How does a small helical protein grip a surface where exposed hydrophobic side chains lie among charged ones, many of them acidic? It has to cover the greasy groups without stripping water from charges that find no partner. That is the problem posed by this site on a DUF5648 domain-containing protein from Lactococcus.

The target sequence: MRKTTILTSICLMGTAVLLGSINTSNVSADTQENTEIGIIYRVYNPNTGEHVYTNSIFEESRLFDIGWKDEGEAFYIPEFEVGKDNSNQGPLVSRLYNPNAGDHFYTSNQYEISELVKKGWKRDQIIFPTAKVGIPVYRLYNPNAIVGAHFYTTSSFERDNLVNHGWRYEGVAFNSVNSMGGTTK

The starting minibinder, 93 residues long: MIEEKMEKALEEFREVLKELGIPEDLFQEFKKDVKEAFDSPEFEELFQQKQLEFIREIAEKNGGMSEETYSKLHKALLELVRKLIALKEELEQ

Predicted starting complex, target first:
Amino acid sequence: MRKTTILTSICLMGTAVLLGSINTSNVSADTQENTEIGIIYRVYNPNTGEHVYTNSIFEESRLFDIGWKDEGEAFYIPEFEVGKDNSNQGPLVSRLYNPNAGDHFYTSNQYEISELVKKGWKRDQIIFPTAKVGIPVYRLYNPNAIVGAHFYTTSSFERDNLVNHGWRYEGVAFNSVNSMGGTTK
Amino acid sequence: MIEEKMEKALEEFREVLKELGIPEDLFQEFKKDVKEAFDSPEFEELFQQKQLEFIREIAEKNGGMSEETYSKLHKALLELVRKLIALKEELEQ
Repeated sequence: MRKTTILTSICLMGTAVLLGSINTSNVSADTQENTEIGIIYRVYNPNTGEHVYTNSIFEESRLFDIGWKDEGEAFYIPEFEVGKDNSNQGPLVSRLYNPNAGDHFYTSNQYEISELVKKGWKRDQIIFPTAKVGIPVYRLYNPNAIVGAHFYTTSSFERDNLVNHGWRYEGVAFNSVNSMGGTTK
Repeated sequence: MIEEKMEKALEEFREVLKELGIPEDLFQEFKKDVKEAFDSPEFEELFQQKQLEFIREIAEKNGGMSEETYSKLHKALLELVRKLIALKEELEQ
């Protein structure tokens, strides 16, 4: 179904949550509106084969300046919003960076985060919410990669194509949301 | 000289917004926000917040935003950011 999705005007993430929290019992289910949708963009390095995922327009711009290619919207995230049912928000994804290889990894799994930090990976500033129930983001691993060993996609076509080309499917990394929840995206 | 370059970058952005049918008053509000963010020591954080507010206001005022319009708006924002980063680098040297 194609639908022009209207972003609600109720709140900004973070700030609106604090201002509205004193009235949680007064915000009934009948005041629910579409959850505001955030976007994670995918950027590709044609020289190394790495894909980077970011919600930062400044990071995108800097990567463009040094030759990375825009691959558009990778997936959508549920922004927290006052006056809405935020019970579907799942754990936060952290991006980790390997300063020795230049590689990035994305996970909400605290065990994976802890183990990578022990191995010298660093959390960086990219962090975003996930959904408890939503559209799965598949993780794929390339055992032959030097850099850019992981790929993240909601597309079963991309997943299956990569498996046919020797990548290993590692399951659902986290859940995203549908772009139809408020926009014609 | 920096102000002139910023005005030119903002004017180029405005021209894309006109092609997309985005209201002039929303551009003028965003322009003020961009200039305030540029002068702030928290430029990137404040700009990121303001550009998301700007996108939200456009969608609300127009009753939504098509995926095509959003993609074009995002590309225009990227170009503006690229120019603002270059201007910040000039200020540092």

All structures and all gains or losses in binding described here are computed, and none has been checked by experiment. Each candidate is built on the best design so far, called the reference, and compared with it.

What happens with I85->S, in binder helix 4?

Prediction: The candidate comes out ahead and becomes the reference. Isoleucine rests against target F58 and R62, whereas serine only grazes F58. The binder repositions, bringing its Y70 against target S179 and its R82 against target F64, so the benefit may lie in the new seating.

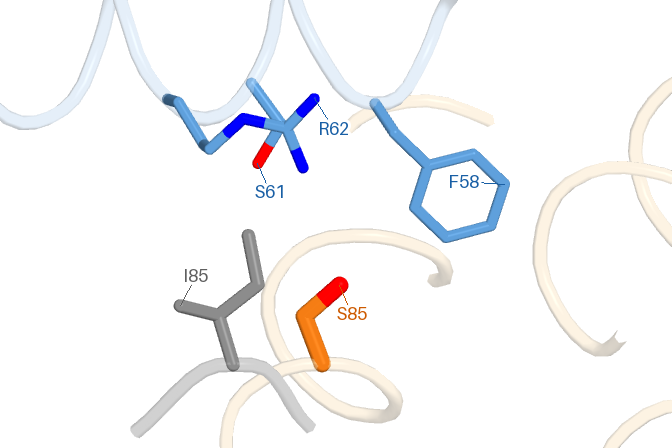
I85->S is shown near target F58, S61 and R62, with the old side chain gray, the new one orange and target residues blue. Only one of the repeated predictions is pictured each time, with dashes for its possible hydrogen bonds; the text goes by what most predictions agree on, which may be fewer bonds.

How does E44->F, in binder helix 3, fare?

Prediction: A far weaker binder is expected. Both side chains touch target F58, but only glutamate forms a salt bridge with target R62. Losing that charge pair probably contributes, and the pose moves too.

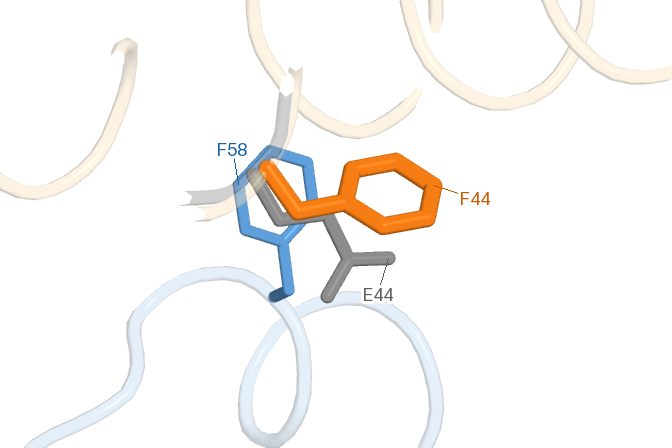
E44->F appears beside target F58, with the old binder overlaid on the new pose.

What about E44->D together with L52->G, both in helix 3?

Prediction: This pair comes out behind. Aspartate keeps the contact with target F58 and the bridge to R62, while glycine gives up leucine's contact with target G38. The shorter acid, the lost packing or glycine's tendency to loosen helices could each be responsible.

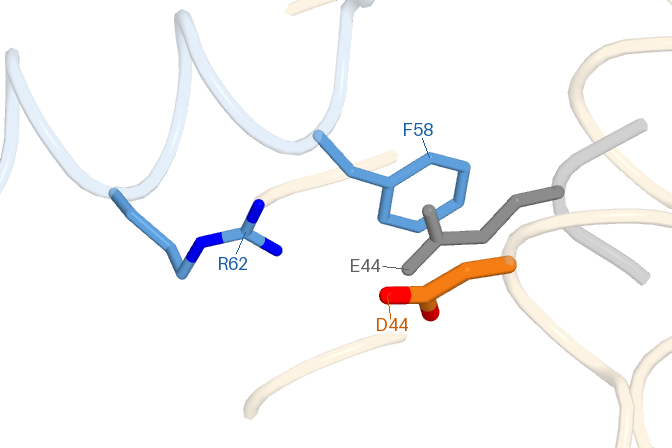
E44->D is shown with target F58 and R62.

Suppose the binder takes E60->Y in helix 3 and L78->F in helix 4?

Prediction: It falls far behind. Binder position 60 has no lasting contact either way. L78 fits among target I57, E60, S61 and D70; phenylalanine trades I57 and D70 for F64 as the binder shifts. The ring may be too bulky, although its effect is not isolated.

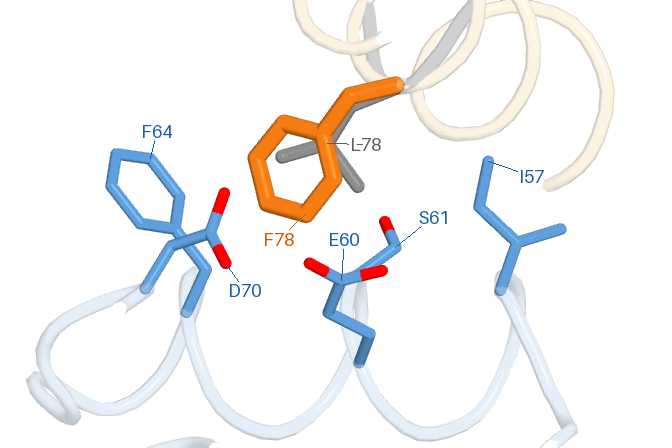
L78->F sits among target I57, E60, S61, F64 and D70 in an overlay on the new pose.

And E60->H with L78->N, at the same binder positions?

Prediction: Binding is expected to be weaker. Histidine finds no steady partner, and asparagine retains only target I57 from leucine's neighbors. In the altered pose, binder Y70 also leaves target S179. A small polar amide plausibly fills leucine's place poorly.

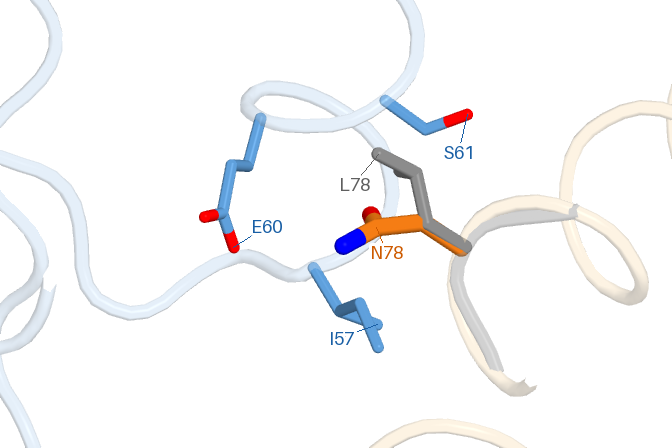
L78->N is drawn with target I57, E60 and S61 in an overlay on the new pose.

What does F47->R do in helix 3?

Prediction: It puts the candidate far behind. Phenylalanine lies against target F58, a hydrophobic neighbor unlikely to welcome a charge. No reliable bound arrangement emerges with arginine, so its contacts cannot be described.

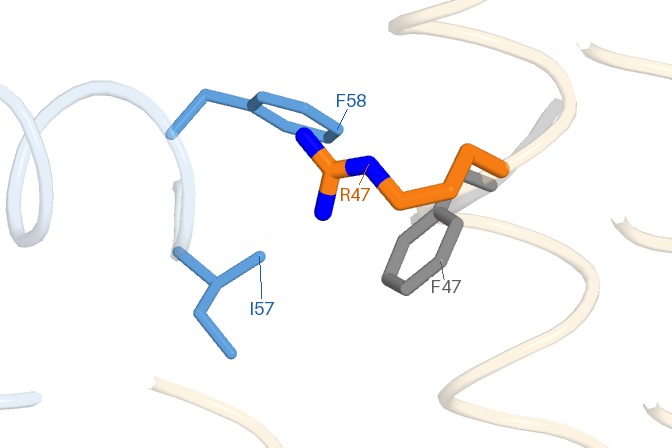
F47->R is placed on the earlier pose, beside target I57 and F58.

How does L78->R, alone in helix 4, compare?

Prediction: The candidate is expected to be a weaker binder. Arginine makes salt bridges with target E60 and D70 but loses leucine's contact with I57. The binder moves, and its R82 loses a bridge to target D65. The new charge pairs apparently fail to repay these losses.

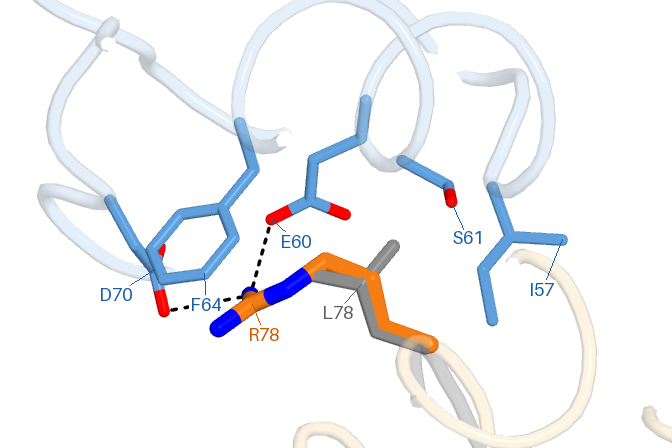
L78->R is shown among target I57, E60, S61, F64 and D70, overlaid on the new pose.

What follows from E44->S in helix 3 plus V81->I in helix 4?

Prediction: Much weaker binding is expected. In the reference, binder E44 pairs with target R62, and binder V81 touches target I57 and F58. The candidate cannot be placed with confidence. Serine lacks the charge and isoleucine might crowd its neighbors, but the two effects cannot be separated.

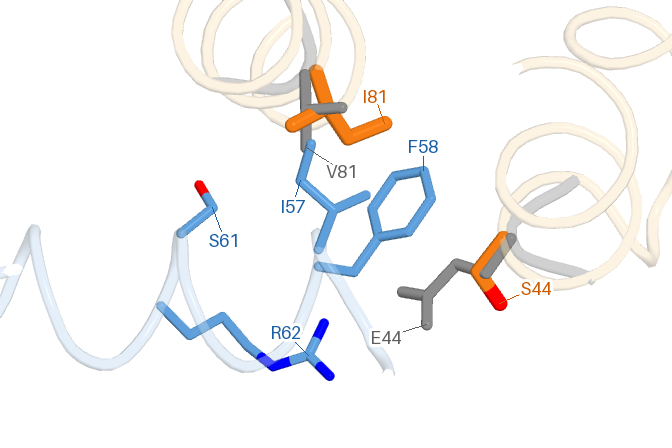
V81->I and E44->S are placed on the earlier pose, near target I57, F58, S61 and R62.

Where do binder substitutions E60->R in helix 3 and Y70->H in helix 4 lead?

Prediction: The pair comes out ahead, and both enter the reference. Previously unengaged, binder position 60 now forms a salt bridge with target E36. Histidine gives up tyrosine's contacts with target I37 and S179, keeps I39, meets Y76 and hydrogen-bonds to E73. Both substitutions seem suited to their acidic surroundings.

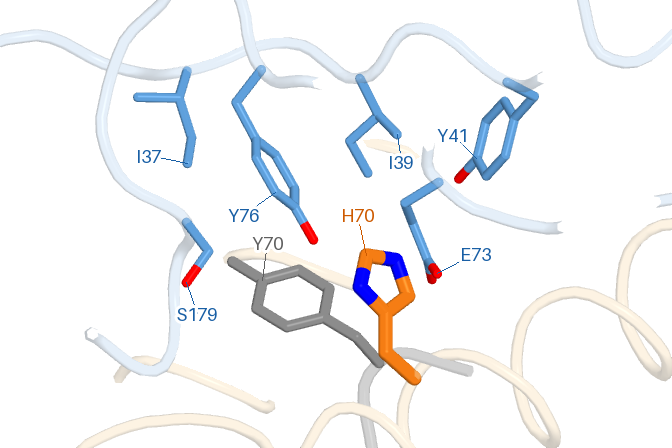
Y70->H is shown with target I37, I39, Y41, E73, Y76 and S179.

What if R60->E then restores the binder's glutamate?

Prediction: Little changes, and the reference keeps arginine. The bridge to target E36 disappears, while a shift gives binder Q48 contacts with target S56 and F58. This suggests that the bridge is dispensable and that histidine supplies most of the preceding gain.

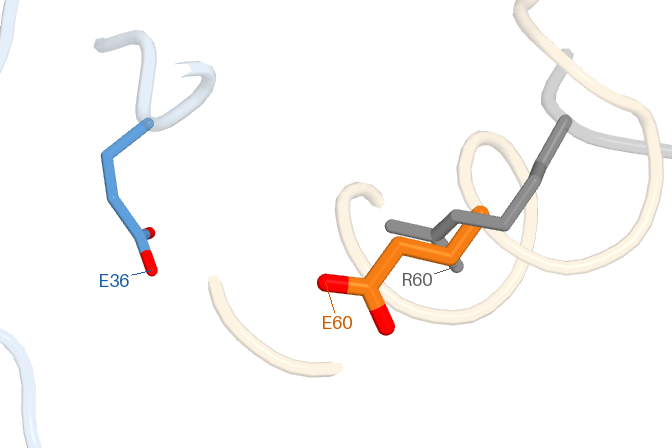
R60->E appears beside target E36.

How do Q48->Y and R56->S play out in helix 3?

Prediction: They finish about level with the reference and are not kept. Tyrosine replaces glutamine's hydrogen bonds to the target backbone at N55 and I57 with one to target E79. Serine loses arginine's bridges to target E36 and E79. A new hydrogen bond from binder Q51 to target Y41 may help compensate.

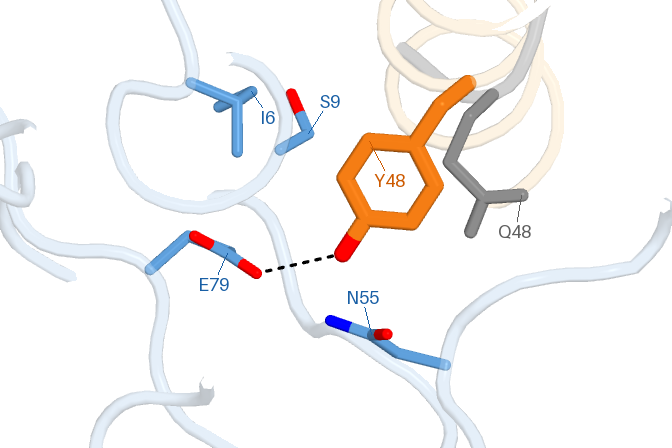
Q48->Y is drawn with target I6, S9, N55 and E79, overlaid on the new pose.

What comes of R56->N in helix 3 with R82->V in helix 4?

Prediction: Expected binding is about the same, so the reference stands. Salt bridges to target E36, E79 and D65 vanish, although asparagine still touches target E36 and bonds to the backbone of I37. Exposed charge pairs often contribute little because water competes for them, which may apply here.

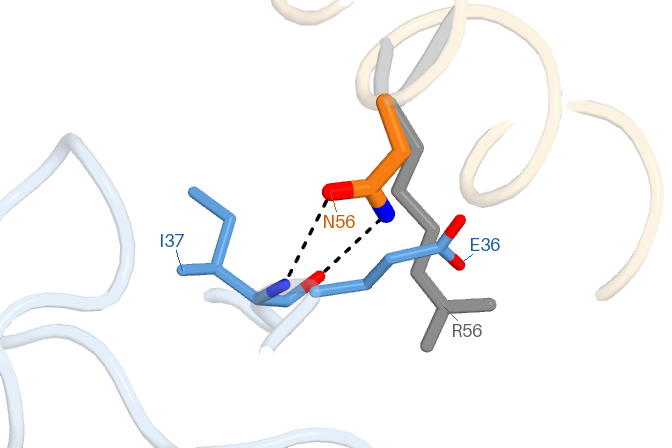
R56->N appears with target E36 and I37, overlaid on the new pose.

What about Q48->F in helix 3 combined with K75->L in helix 4?

Prediction: This candidate lands far behind. Binder position 75 only brushes target D70 with either side chain. Phenylalanine, however, loses glutamine's bonds to the target backbone and, unlike tyrosine, has no hydroxyl to form another. That is the likelier cause, though the pairing leaves it unproven.

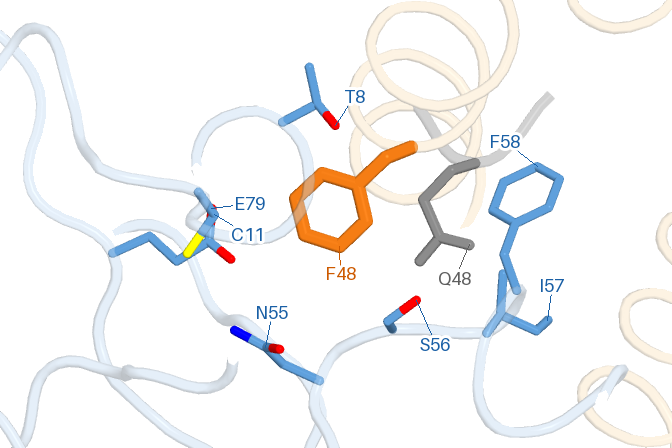
Q48->F is shown with target residues including N55, S56, I57, F58 and E79.

And Q48->E by itself?

Prediction: The result is roughly a tie, and glutamine stays. Glutamate loses the backbone bond to target N55, keeps the one to I57 and adds a bond to S56. Hydrogen bonding seems to matter more here than the exact side chain.

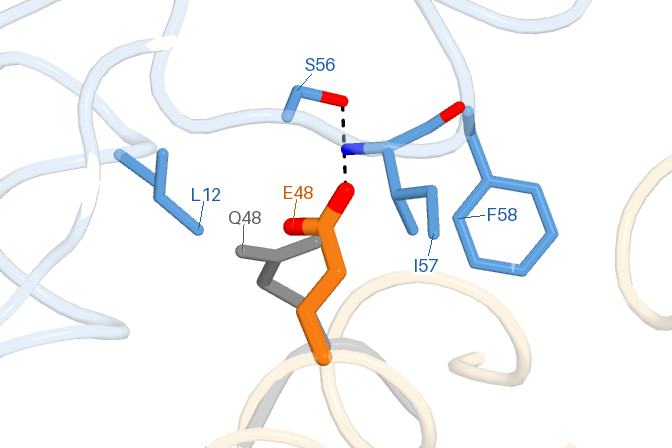
Q48->E is drawn with target L12, S56, I57 and F58, overlaid on the new pose.

What happens when F47->M accompanies R56->N in helix 3?

Prediction: A stronger binder is expected, and both substitutions are carried forward. Methionine keeps phenylalanine's contact with target F58 but leaves I57, which binder Q51 now touches. Asparagine exchanges arginine's salt bridges for a hydrogen bond to target E36 and retains the backbone bond to I37. The pair may let the helix settle more favorably, but neither substitution is tested alone.

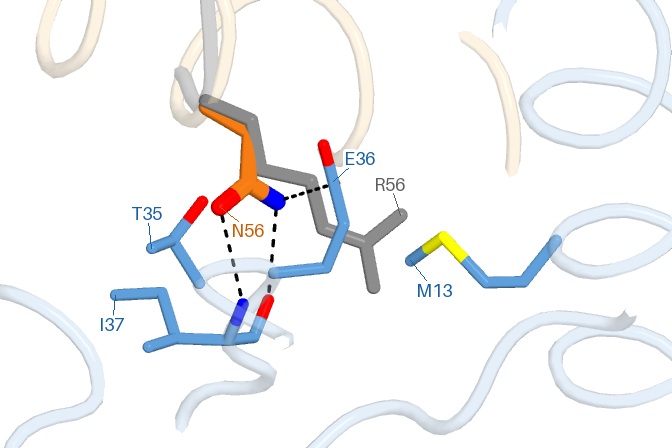
R56->N is shown with target M13, T35, E36 and I37, overlaid on the new pose.

How does M47->L in helix 3 fare alongside V81->L in helix 4?

Prediction: The combination comes out behind. Binder position 47 still touches target F58, and binder position 81 still touches target I57 and F58. Binder R82 loses target S61, but the contacts offer no clear explanation.

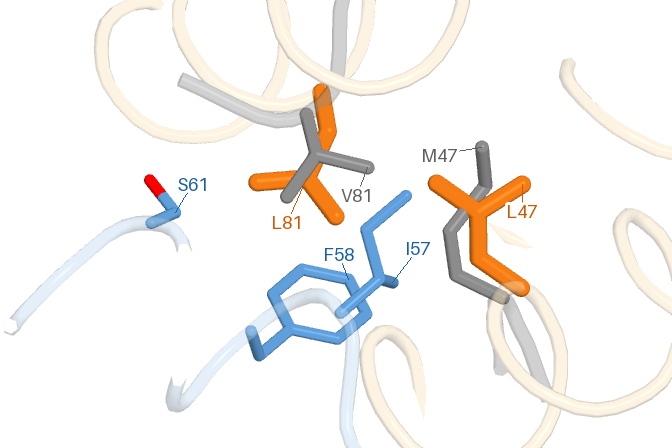
V81->L and M47->L appear with target I57, F58 and S61.

The best design overall carries F47->M, R56->N, E60->R, Y70->H and I85->S. It comes out far ahead of the start in the prediction, with a confidently modelled interface.

Its sequence: MIEEKMEKALEEFREVLKELGIPEDLFQEFKKDVKEAFDSPEFEELMQQKQLEFINEIARKNGGMSEETHSKLHKALLELVRKLSALKEELEQ

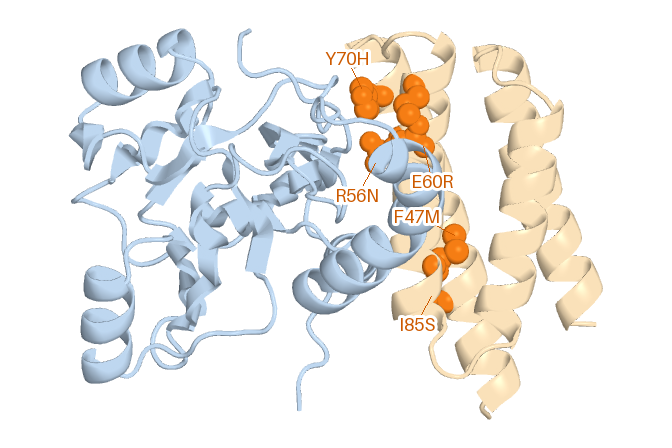
The final complex is shown with the target pale blue, the binder pale orange and side chains that differ from the start as orange spheres.

What, then, does this target want? The predictions favor two helices that cover target I57 and F58, using binder F43, M47, Q51 and V81, with leucine at binder position 78 against target E60 and S61. Around this patch they favor well-placed polar groups: binder E44 paired with target R62, a hydrogen-bonding side chain at binder position 48, and binder N56 reaching target E36 and the I37 backbone. On helix 4, they favor histidine at 70 and a small serine at 85, while the unvaried H74 bonds to target Y41, E60 and D70.

The predictions argue against arginine at binder positions 47 or 78 and against removing the acid at 44. Less certainly, because these substitutions come in pairs, they disfavor phenylalanine at 48, glycine at 52, phenylalanine or asparagine at 78, and anything larger than valine at 81. Even on this acidic surface, extra salt bridges do not reliably improve predicted binding, and preserving the fit around the hydrophobic patch appears to matter more.